# An antibody Fv against a putative PDDEXK endonuclease from Burkholderiaceae

Target: MGMKSRTKGKVGEREIASIICDLTGWNVRRKVRQLDGESDLEGVPGWCVEVKRHATATRGDISAWWGQAVTQAIAEKAAPVLFYRKNRDEWRAVWALPELGAHGYAWTVEGCIELWAFVARESVVSKEAA

Starting Fv (H: heavy, L: light, each numbered sequentially): VH: EVQLQQSGAELVRAGSSVKMSCKASGYTFTKYNMNWVKQRPGQGLEWIGYIIPRLGFTKYNEKFKGKTTLTVDKSSSTAYMQLRSLTSEDSAVYFCARLDTGIGLGFMDYWGQGTTLTVSS VL: DIQMTQTTSSLSASLGDRVTISCRASQDISNNLNWYQQKPDGTVKLLIYYTKFLQSGVPSRFSGSGSGTDYSLTISNLEQEDIATYFCQQGNSLTVTFGGGTKLEIK

Predicted complex (target, then binder):
């Protein structure tokens, strides 16, 4: 990865943190010191976040990135979510259906960040009500 | 501790039906899917299907559609498998196995002890 | 369906050996590969999930690796209690499939 790819990644992480904060009210921020296998962000209750900002995103790329999100989520014992964006496109969110679990990418949910945020907020509310 | 206790061995006649049980304890029954796996003597493991207890949704291996019905009783935390129109090919050990839907991976983290079914002519 | 192949059906090794059991998928399963141990008494337990993560209570001499279509289970420092049949299983699709199993014996 060249210098521009690293910078694009950092910008993408800050962007996602800001969006999630706006949608949820959570204090979401980039991790200051990341360890191998850790998610990119902290302050997202119950979720392990992976962020990918690249010029292109093939189905194979997204599938591999989903695998990375799952690996990190196992290590952190949280639910995986992948946010990705390609040039001249919107952010996309990828996560697993609660009832089916996280299988391969073909069995995931993919949509806008707002839909994921609704799901993420509802999981916190349900846990507190219980 | 998580436990899956399966019903006892069955000796049944060809052409009849059998219903076996898998009683779960040590966890919240509706948070995990229940899988069923067949193993004929000296052979490997063959997935039959799963049921999502909260929804009653089932997914079957195509080979077992028409042969098998999976159900649950949420009040007793018990999963059931019914096999119909039994033949000698159905003689096997049948396992129930819990699948964790929390972190969303397709692995079976706890297994029952197995129920041996013998189908006589 | 995704076919899982364990070409070695039986394997003999000595105590203390390092043993590798292979598993191949008919298509990319994106690391969604699990390993199970079936003891001679018929009991089955999970060893490794998602290619490389050890289930609680599994000795560290077990490890897993692989990607794409090719996966392996490694047992270092083989012990008598490791006599068992080892099955791989893919969870990449909702239709679960197992490998044919590899029976491990100690000579």
């Amino acid at each position: 990865m060249g210098m521009k790819s690293r910078t694009k990644g950092k910008v993408g992480e800050r962007e996602i943190a800001s969006i999630i904060c706006d949608l949820t009210g959570w204090n979401v921020r980039r991790k200051v010191r990341q360890l191998d296998g850790e998610s990119d962000l902290e302050g997202v209750p119950g979720w392990c976040v992976e962020v990918k900002r690249h010029a292109t995103a093939t189905r194979g790329d997204i599938s591999a990135w989903w695998g990375q999100a799952v690996t990190q989520a196992i290590a952190e014992k949280a639910a995986p979510v992948l946010f990705y964006r390609k040039n001249r496109d919107e952010w996309r969110a990828v996560w697993a259906l609660p009832e089916l679990g996280a299988h391969g990418y073909a069995w995931t949910v993919e949509g806008c960040i707002e839909l994921w945020a609704f799901v993420a907020r509802e999981s916190v509310v349900s846990k507190e009500a219980a | 501790e998580v436990q899956l206790q399966q019903s006892g061995a069955e000796l049944v006649r060809a052409g009849s039906s059998v219903k076996m049980s898998c009683k779960a304890s040590g966890y919240t029954f509706t948070k995990y899917n229940m899988n069923w796996v067949k193993q004929r003597p000296g052979q490997g493991l063959e997935w039959i299907g799963y049921i999502i207890p909260r929804l009653g949704f089932t997914k079957y291996n195509e080979k077992f559609k028409g042969k098998t019905t999976l159900t649950v009783d949420k009040s007793s935390s018990t999963a059931y498998m019914q096999l119909r129109s039994l033949t000698s090919e159905d003689s096997a050990v049948y396992f129930c196995a819990r699948l964790d839907t929390g972190i969303g991976l397709g692995f079976m983290d706890y297994w029952g002890q197995g129920t041996t079914l013998t189908v006589s002519s | 369906d995704i076919q899982m192949t364990q070409t070695t059906s039986s394997l003999s090794a000595s105590l203390g050996d390092r043993v590798t059991i292979s598993c191949r998928a008919s298509q990319d399963i994106s690391n969604n590969l699990n390993w199970y141990q079936q003891k001679p008494d018929g009991t089955v337990k999970l060893l490794i999930y998602y290619t490389k993560f050890l289930q609680s209570g599994v000795p560290s001499r077990f490890s897993g690796s692989g990607s794409g279509t090719d996966y392996s289970l490694t047992i270092s420092n083989l012990e008598q209690e490791d006599i068992a049949t080892y099955f791989c299983q893919q969870g990449n699709s909702l239709t679960v499939t197992f490998g044919g199993g590899t029976k491990l014996e100690i000579k």

All structures and outcomes here were computed, and none was measured.

## CDR-L3 and the target's loop

We began with L:Gly91Asn. The glycine's backbone had hydrogen-bonded to the target's His103 (target residues carry no prefix). The change was predicted to stabilize the complex, and this design became the current lead. The asparagine bonded to His103 backbone to backbone, while H:Gly104 switched partners from Ala102 to His103. Replacing a flexible glycine may have steadied the loop.

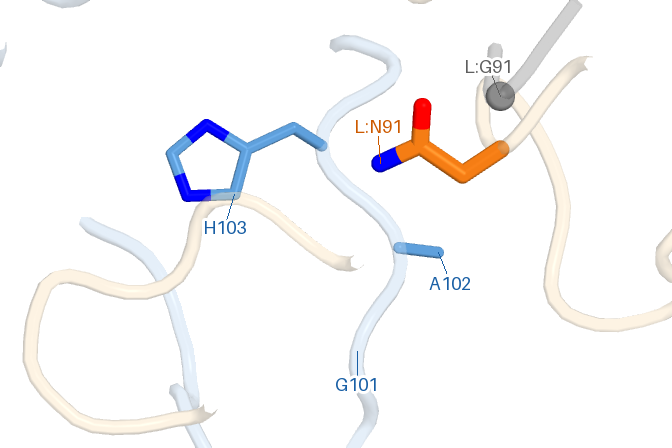
L:Gly91Asn beside Gly101, Ala102 and His103, with old side chains gray, new ones orange and target residues blue. These views use one predicted model apiece and draw its polar contacts as dashes; a bond that most other predictions lack is treated as absent in the text.

Next door, L:Asn92Gln changed a residue that shared a backbone hydrogen bond with the target's Gly104. The modelled interaction got weaker, so the asparagine stayed. Glutamine traded that bond for one to Trp107, perhaps because the longer side chain displaced the loop.

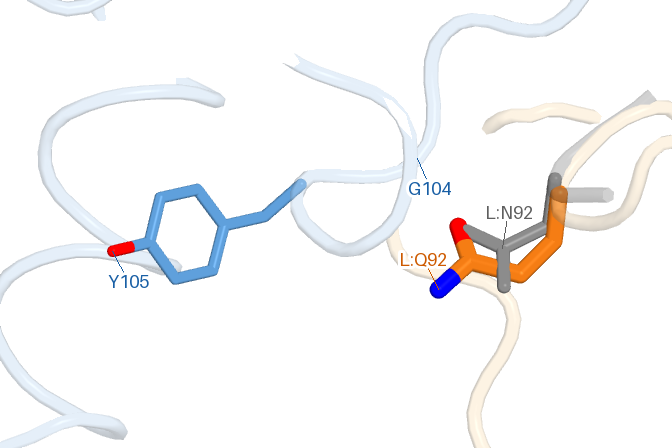
L:Asn92Gln with the target's Gly104 and Tyr105.

L:Asn92Tyr put a ring at the same Gly104 contact. This was a far poorer predicted binder and was dropped. Yet tyrosine kept the bond, packed against Gly104 and added a backbone bond to Trp107, so the contacts did not explain the loss.

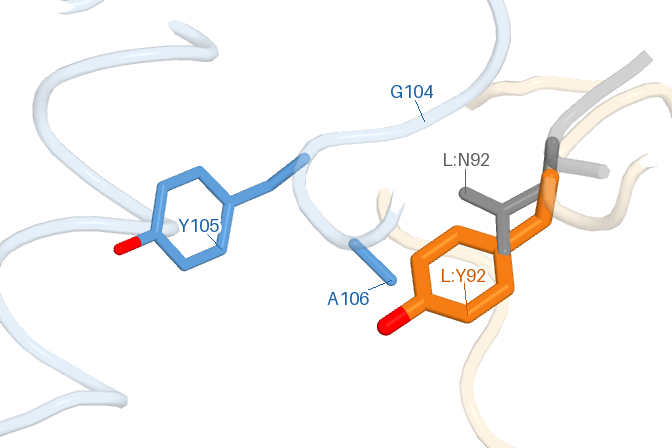
L:Asn92Tyr with the target's Gly104, Tyr105 and Ala106.

## Across the helix and loop

Then came H:Leu105Tyr + H:Gly106Pro + L:Phe53Tyr + L:Leu94Asn. H:Leu105 and L:Phe53 had rested on Ile74, H:Gly106 had grazed Gly101, and L:Leu94 had lain against Leu100, Ala102 and Trp107. The modelled interaction grew stronger, and all four entered the current lead.

Both tyrosines covered Ile74, with H:Tyr105 also reaching His103, and the proline packed on Gly101 and His103. L:Asn94 bonded to the Leu100 backbone while still touching Trp107, and L:Tyr50 gained a bond to Thr71. Fuller packing and paired polar groups plausibly helped, though no single change could be credited.

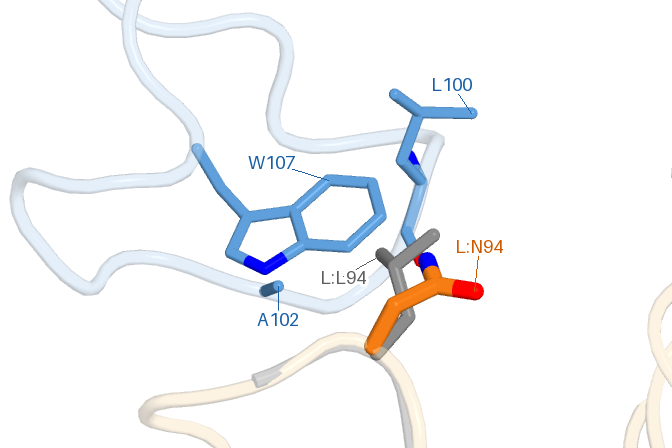
L:Leu94Asn among Leu100, Ala102 and Trp107.

The following step was H:Tyr50Met + H:Ile103Thr + H:Tyr105Leu + L:Asn32Tyr. H:Tyr50 had packed on Leu100 and bonded to its backbone, H:Ile103 had touched Lys77, H:Tyr105 had spanned Ile74 and His103, and L:Asn32 had leaned on His103. The set was predicted to destabilize the complex severely and was discarded.

The pose shifted: methionine met Trp107, threonine only brushed Ala78, leucine kept just Ile74, and H:Asn33 lost its bond to the Glu99 backbone. L:Tyr32 reached Trp66, Val70, His103 and Gly104. Its bulk might have moved the binder, but the other changes could also have been responsible.

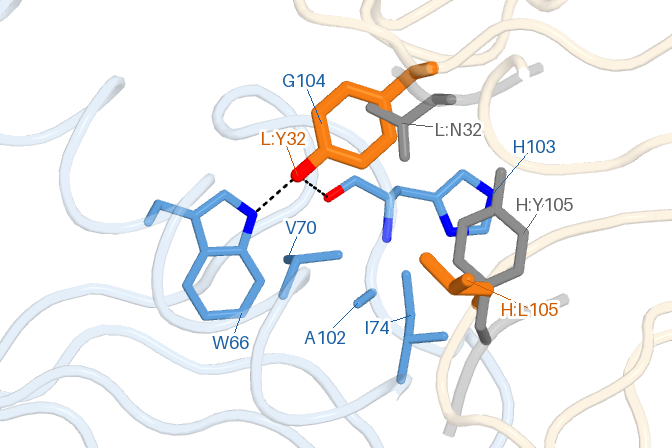
L:Asn32Tyr + H:Tyr105Leu with the target's Trp66, Val70, Ile74, Ala102, His103 and Gly104.

## Around His103 and Trp107

L:Asn32Ser shortened that same neighbor of His103. The modelled interaction became much weaker, and asparagine was retained. Serine hydrogen-bonded to His103, but the bonds from H:Gly104 to His103 and from L:Asn92 to the target's Gly104 disappeared. Asparagine's size may have suited the seating of both CDR3 loops.

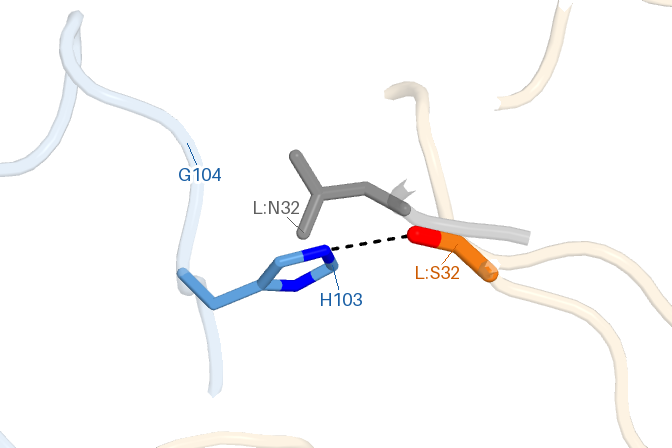
L:Asn32Ser beside the target's His103 and Gly104.

We then tested H:Thr101Asn + H:Pro106Gly + L:Asn92Tyr + L:Asn94Leu. The threonine had touched Pro98, and the proline Gly101 and His103. L:Asn92 had bonded to the target's Gly104, while L:Asn94 had bonded to Leu100 and touched Trp107. The result was a poorer predicted binder, and none of these changes was kept.

H:Asn101 added a bond to the Pro98 backbone, and L:Tyr92 spread over the target's Gly104, Ala106 and Trp107. However, glycine replaced the proline's packing with a backbone bond to His103, and leucine made only packing contacts. Undoing those two earlier changes may have outweighed the gains, though neither was tested alone.

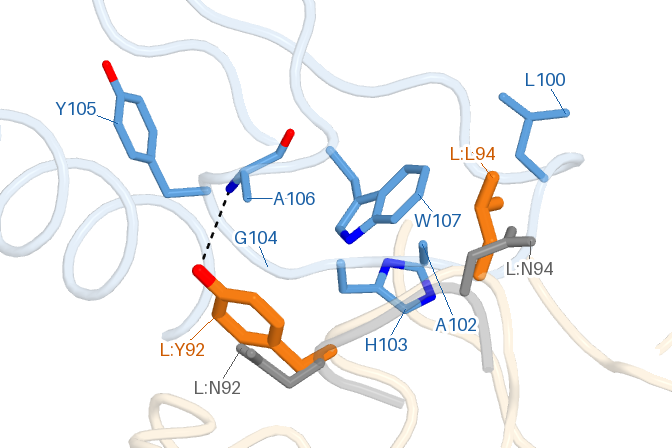
L:Asn92Tyr + L:Asn94Leu along the target's Leu100 and Ala102 through Trp107.

L:Ser93Asp added a charge where serine had only skimmed Ala102 and Trp107. Predicted stability was essentially unchanged, so serine stayed. Aspartate made the same glancing contacts, suggesting that this position was peripheral.

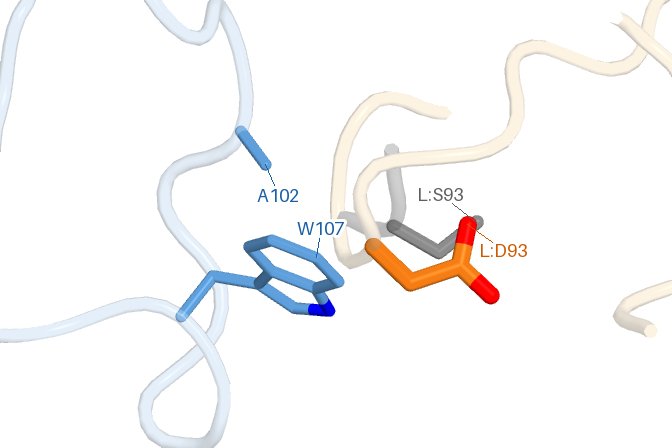
L:Ser93Asp near Ala102 and Trp107.

## Facing Leu100, Gly101 and His103

H:Leu99Tyr enlarged a residue that lay against Gly101. It was predicted to destabilize the complex and was set aside. Tyrosine kept the packing and added a bond to the Gly101 backbone, so the contacts offered no clear cause, although the ring may have been a tight fit.

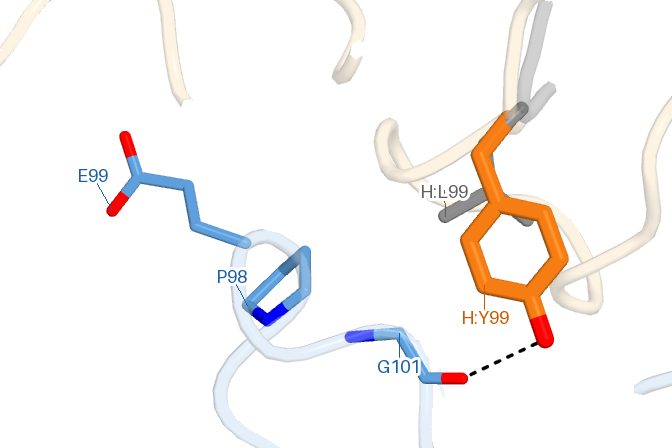
H:Leu99Tyr with Pro98, Glu99 and Gly101.

H:Tyr50His replaced the ring that packed on Leu100 and bonded to its backbone. The modelled interaction held about level, and the current lead stood. Histidine scarcely reached Leu100, and L:Asn94 lost its bond there too. Those bonds apparently mattered less than the structure suggested.

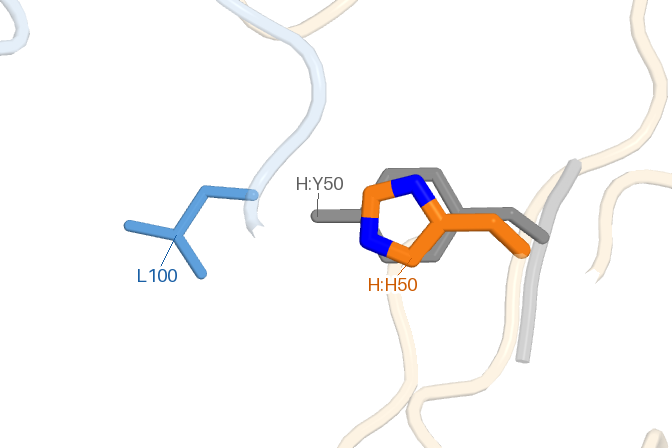
H:Tyr50His beside Leu100.

L:Asn91Ser revisited the backbone link to His103. It was neither a better nor a poorer predicted binder, so asparagine remained. Serine still bonded to His103 through its backbone, while H:Gly104 returned to Ala102. Either small polar side chain seemed adequate, consistent with the main chain making the contact.

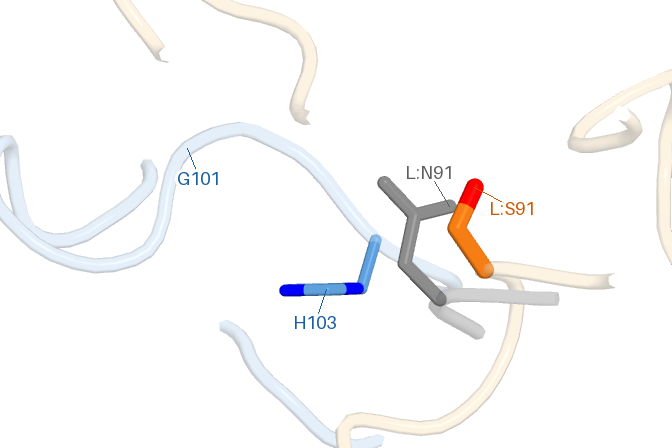
L:Asn91Ser with Gly101 and His103.

## The aromatic contacts of CDR-H2 and CDR-L2

Another step combined H:Tyr50Val + H:Phe57Ile + L:Tyr50Ala + L:Tyr53Phe. H:Tyr50 had engaged Leu100, which H:Phe57 only grazed. L:Tyr50 had covered Val70, Thr71 and Ile74, bonding to Thr71 and the Gly67 backbone, and L:Tyr53 had rested on Ile74. This was a much poorer predicted binder and went no further.

The model could not place it reliably, leaving no new contacts to interpret. Removing three rings probably cost too much packing. L:Tyr50Ala was a natural suspect, given the tyrosine's broad contact with the helix, but it was never isolated.

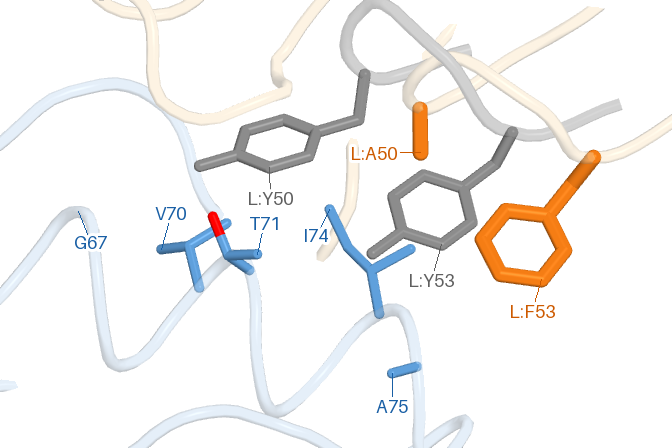
L:Tyr50Ala + L:Tyr53Phe against Gly67, Val70, Thr71, Ile74 and Ala75.

## Along CDR-L3

L:Thr95Pro changed a residue with no lasting contact with the target. The modelled interaction strengthened, making this the current lead. Proline made no steady contact either. Elsewhere, H:Pro106 gained packing on Pro98, while H:Leu99, H:Ile103 and L:Asn32 lost theirs on Gly101, Lys77 and His103, respectively. The benefit was presumably indirect, with proline holding CDR-L3 in a useful shape.

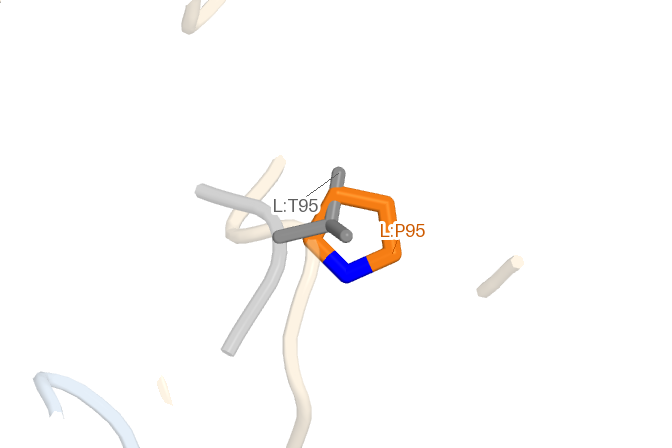
L:Thr95Pro, with no target residue near enough to draw.

On this background we retried L:Asn92Tyr, where asparagine still bonded to the backbone of the target's Gly104. Predicted stability hardly moved, and the change was not adopted. Tyrosine kept that bond, packed on Gly104 and bonded to Ser63, while H:Tyr105 lost contact with Val70. The earlier penalty had vanished, suggesting that the ring's effect depended on its surroundings.

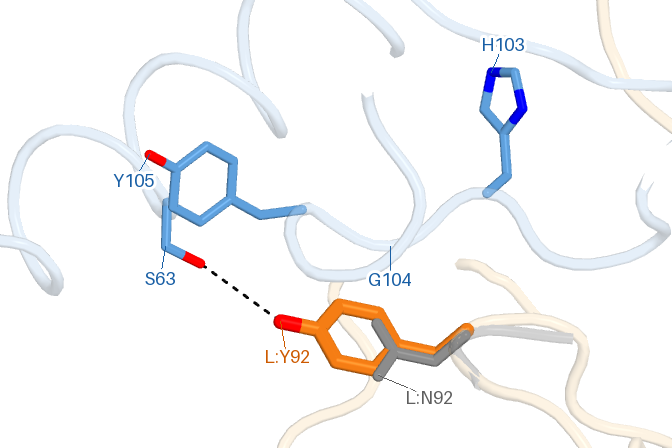
L:Asn92Tyr with the target's Ser63, His103, Gly104 and Tyr105.

## The whole interface

The best design carried H:Leu105Tyr + H:Gly106Pro + L:Phe53Tyr + L:Gly91Asn + L:Leu94Asn + L:Thr95Pro. It was a far better predicted binder than the starting Fv, with a confidently modelled interface.

Final Fv: VH: EVQLQQSGAELVRAGSSVKMSCKASGYTFTKYNMNWVKQRPGQGLEWIGYIIPRLGFTKYNEKFKGKTTLTVDKSSSTAYMQLRSLTSEDSAVYFCARLDTGIGYPFMDYWGQGTTLTVSS VL: DIQMTQTTSSLSASLGDRVTISCRASQDISNNLNWYQQKPDGTVKLLIYYTKYLQSGVPSRFSGSGSGTDYSLTISNLEQEDIATYFCQQNNSNPVTFGGGTKLEIK

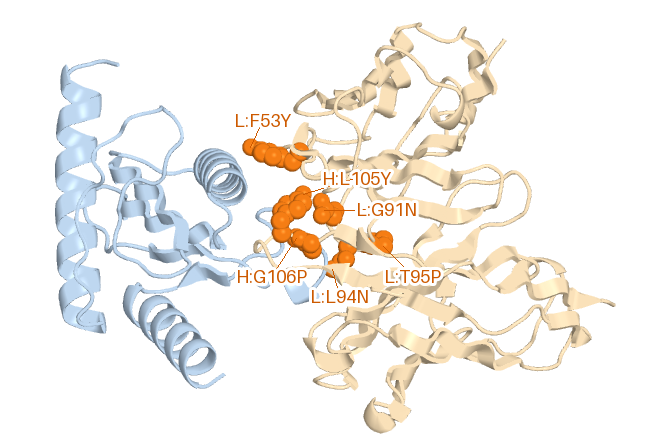
The final complex, with the target pale blue, the binder pale orange and side chains that differ from the start as orange spheres.

So what did this target want? On the helix bearing Val70, Thr71 and Ile74, the predictions favored aromatic cover from L:Tyr50, L:Tyr53 and H:Tyr105, although these were never tested singly. Along the stretch from Pro98 to Trp107, they favored close packing by H:Pro106 and backbone hydrogen bonds from H:Gly104, L:Asn91 and L:Asn92. L:Asn94 and H:Tyr50 bonded to Leu100, though histidine also served at H:50. Glu99 was held by H:Asn33 and a salt bridge from H:Arg54, neither of which was varied.

The predictions also favored a small polar residue at L:91, asparagine at L:32 and L:92, and proline at L:95, just outside the contact surface. They argued against serine at L:32, tyrosine at H:99, glutamine or, in some backgrounds, tyrosine at L:92, and stripping several aromatic rings at once. An extra hydrogen bond alone was no guarantee of stronger predicted binding.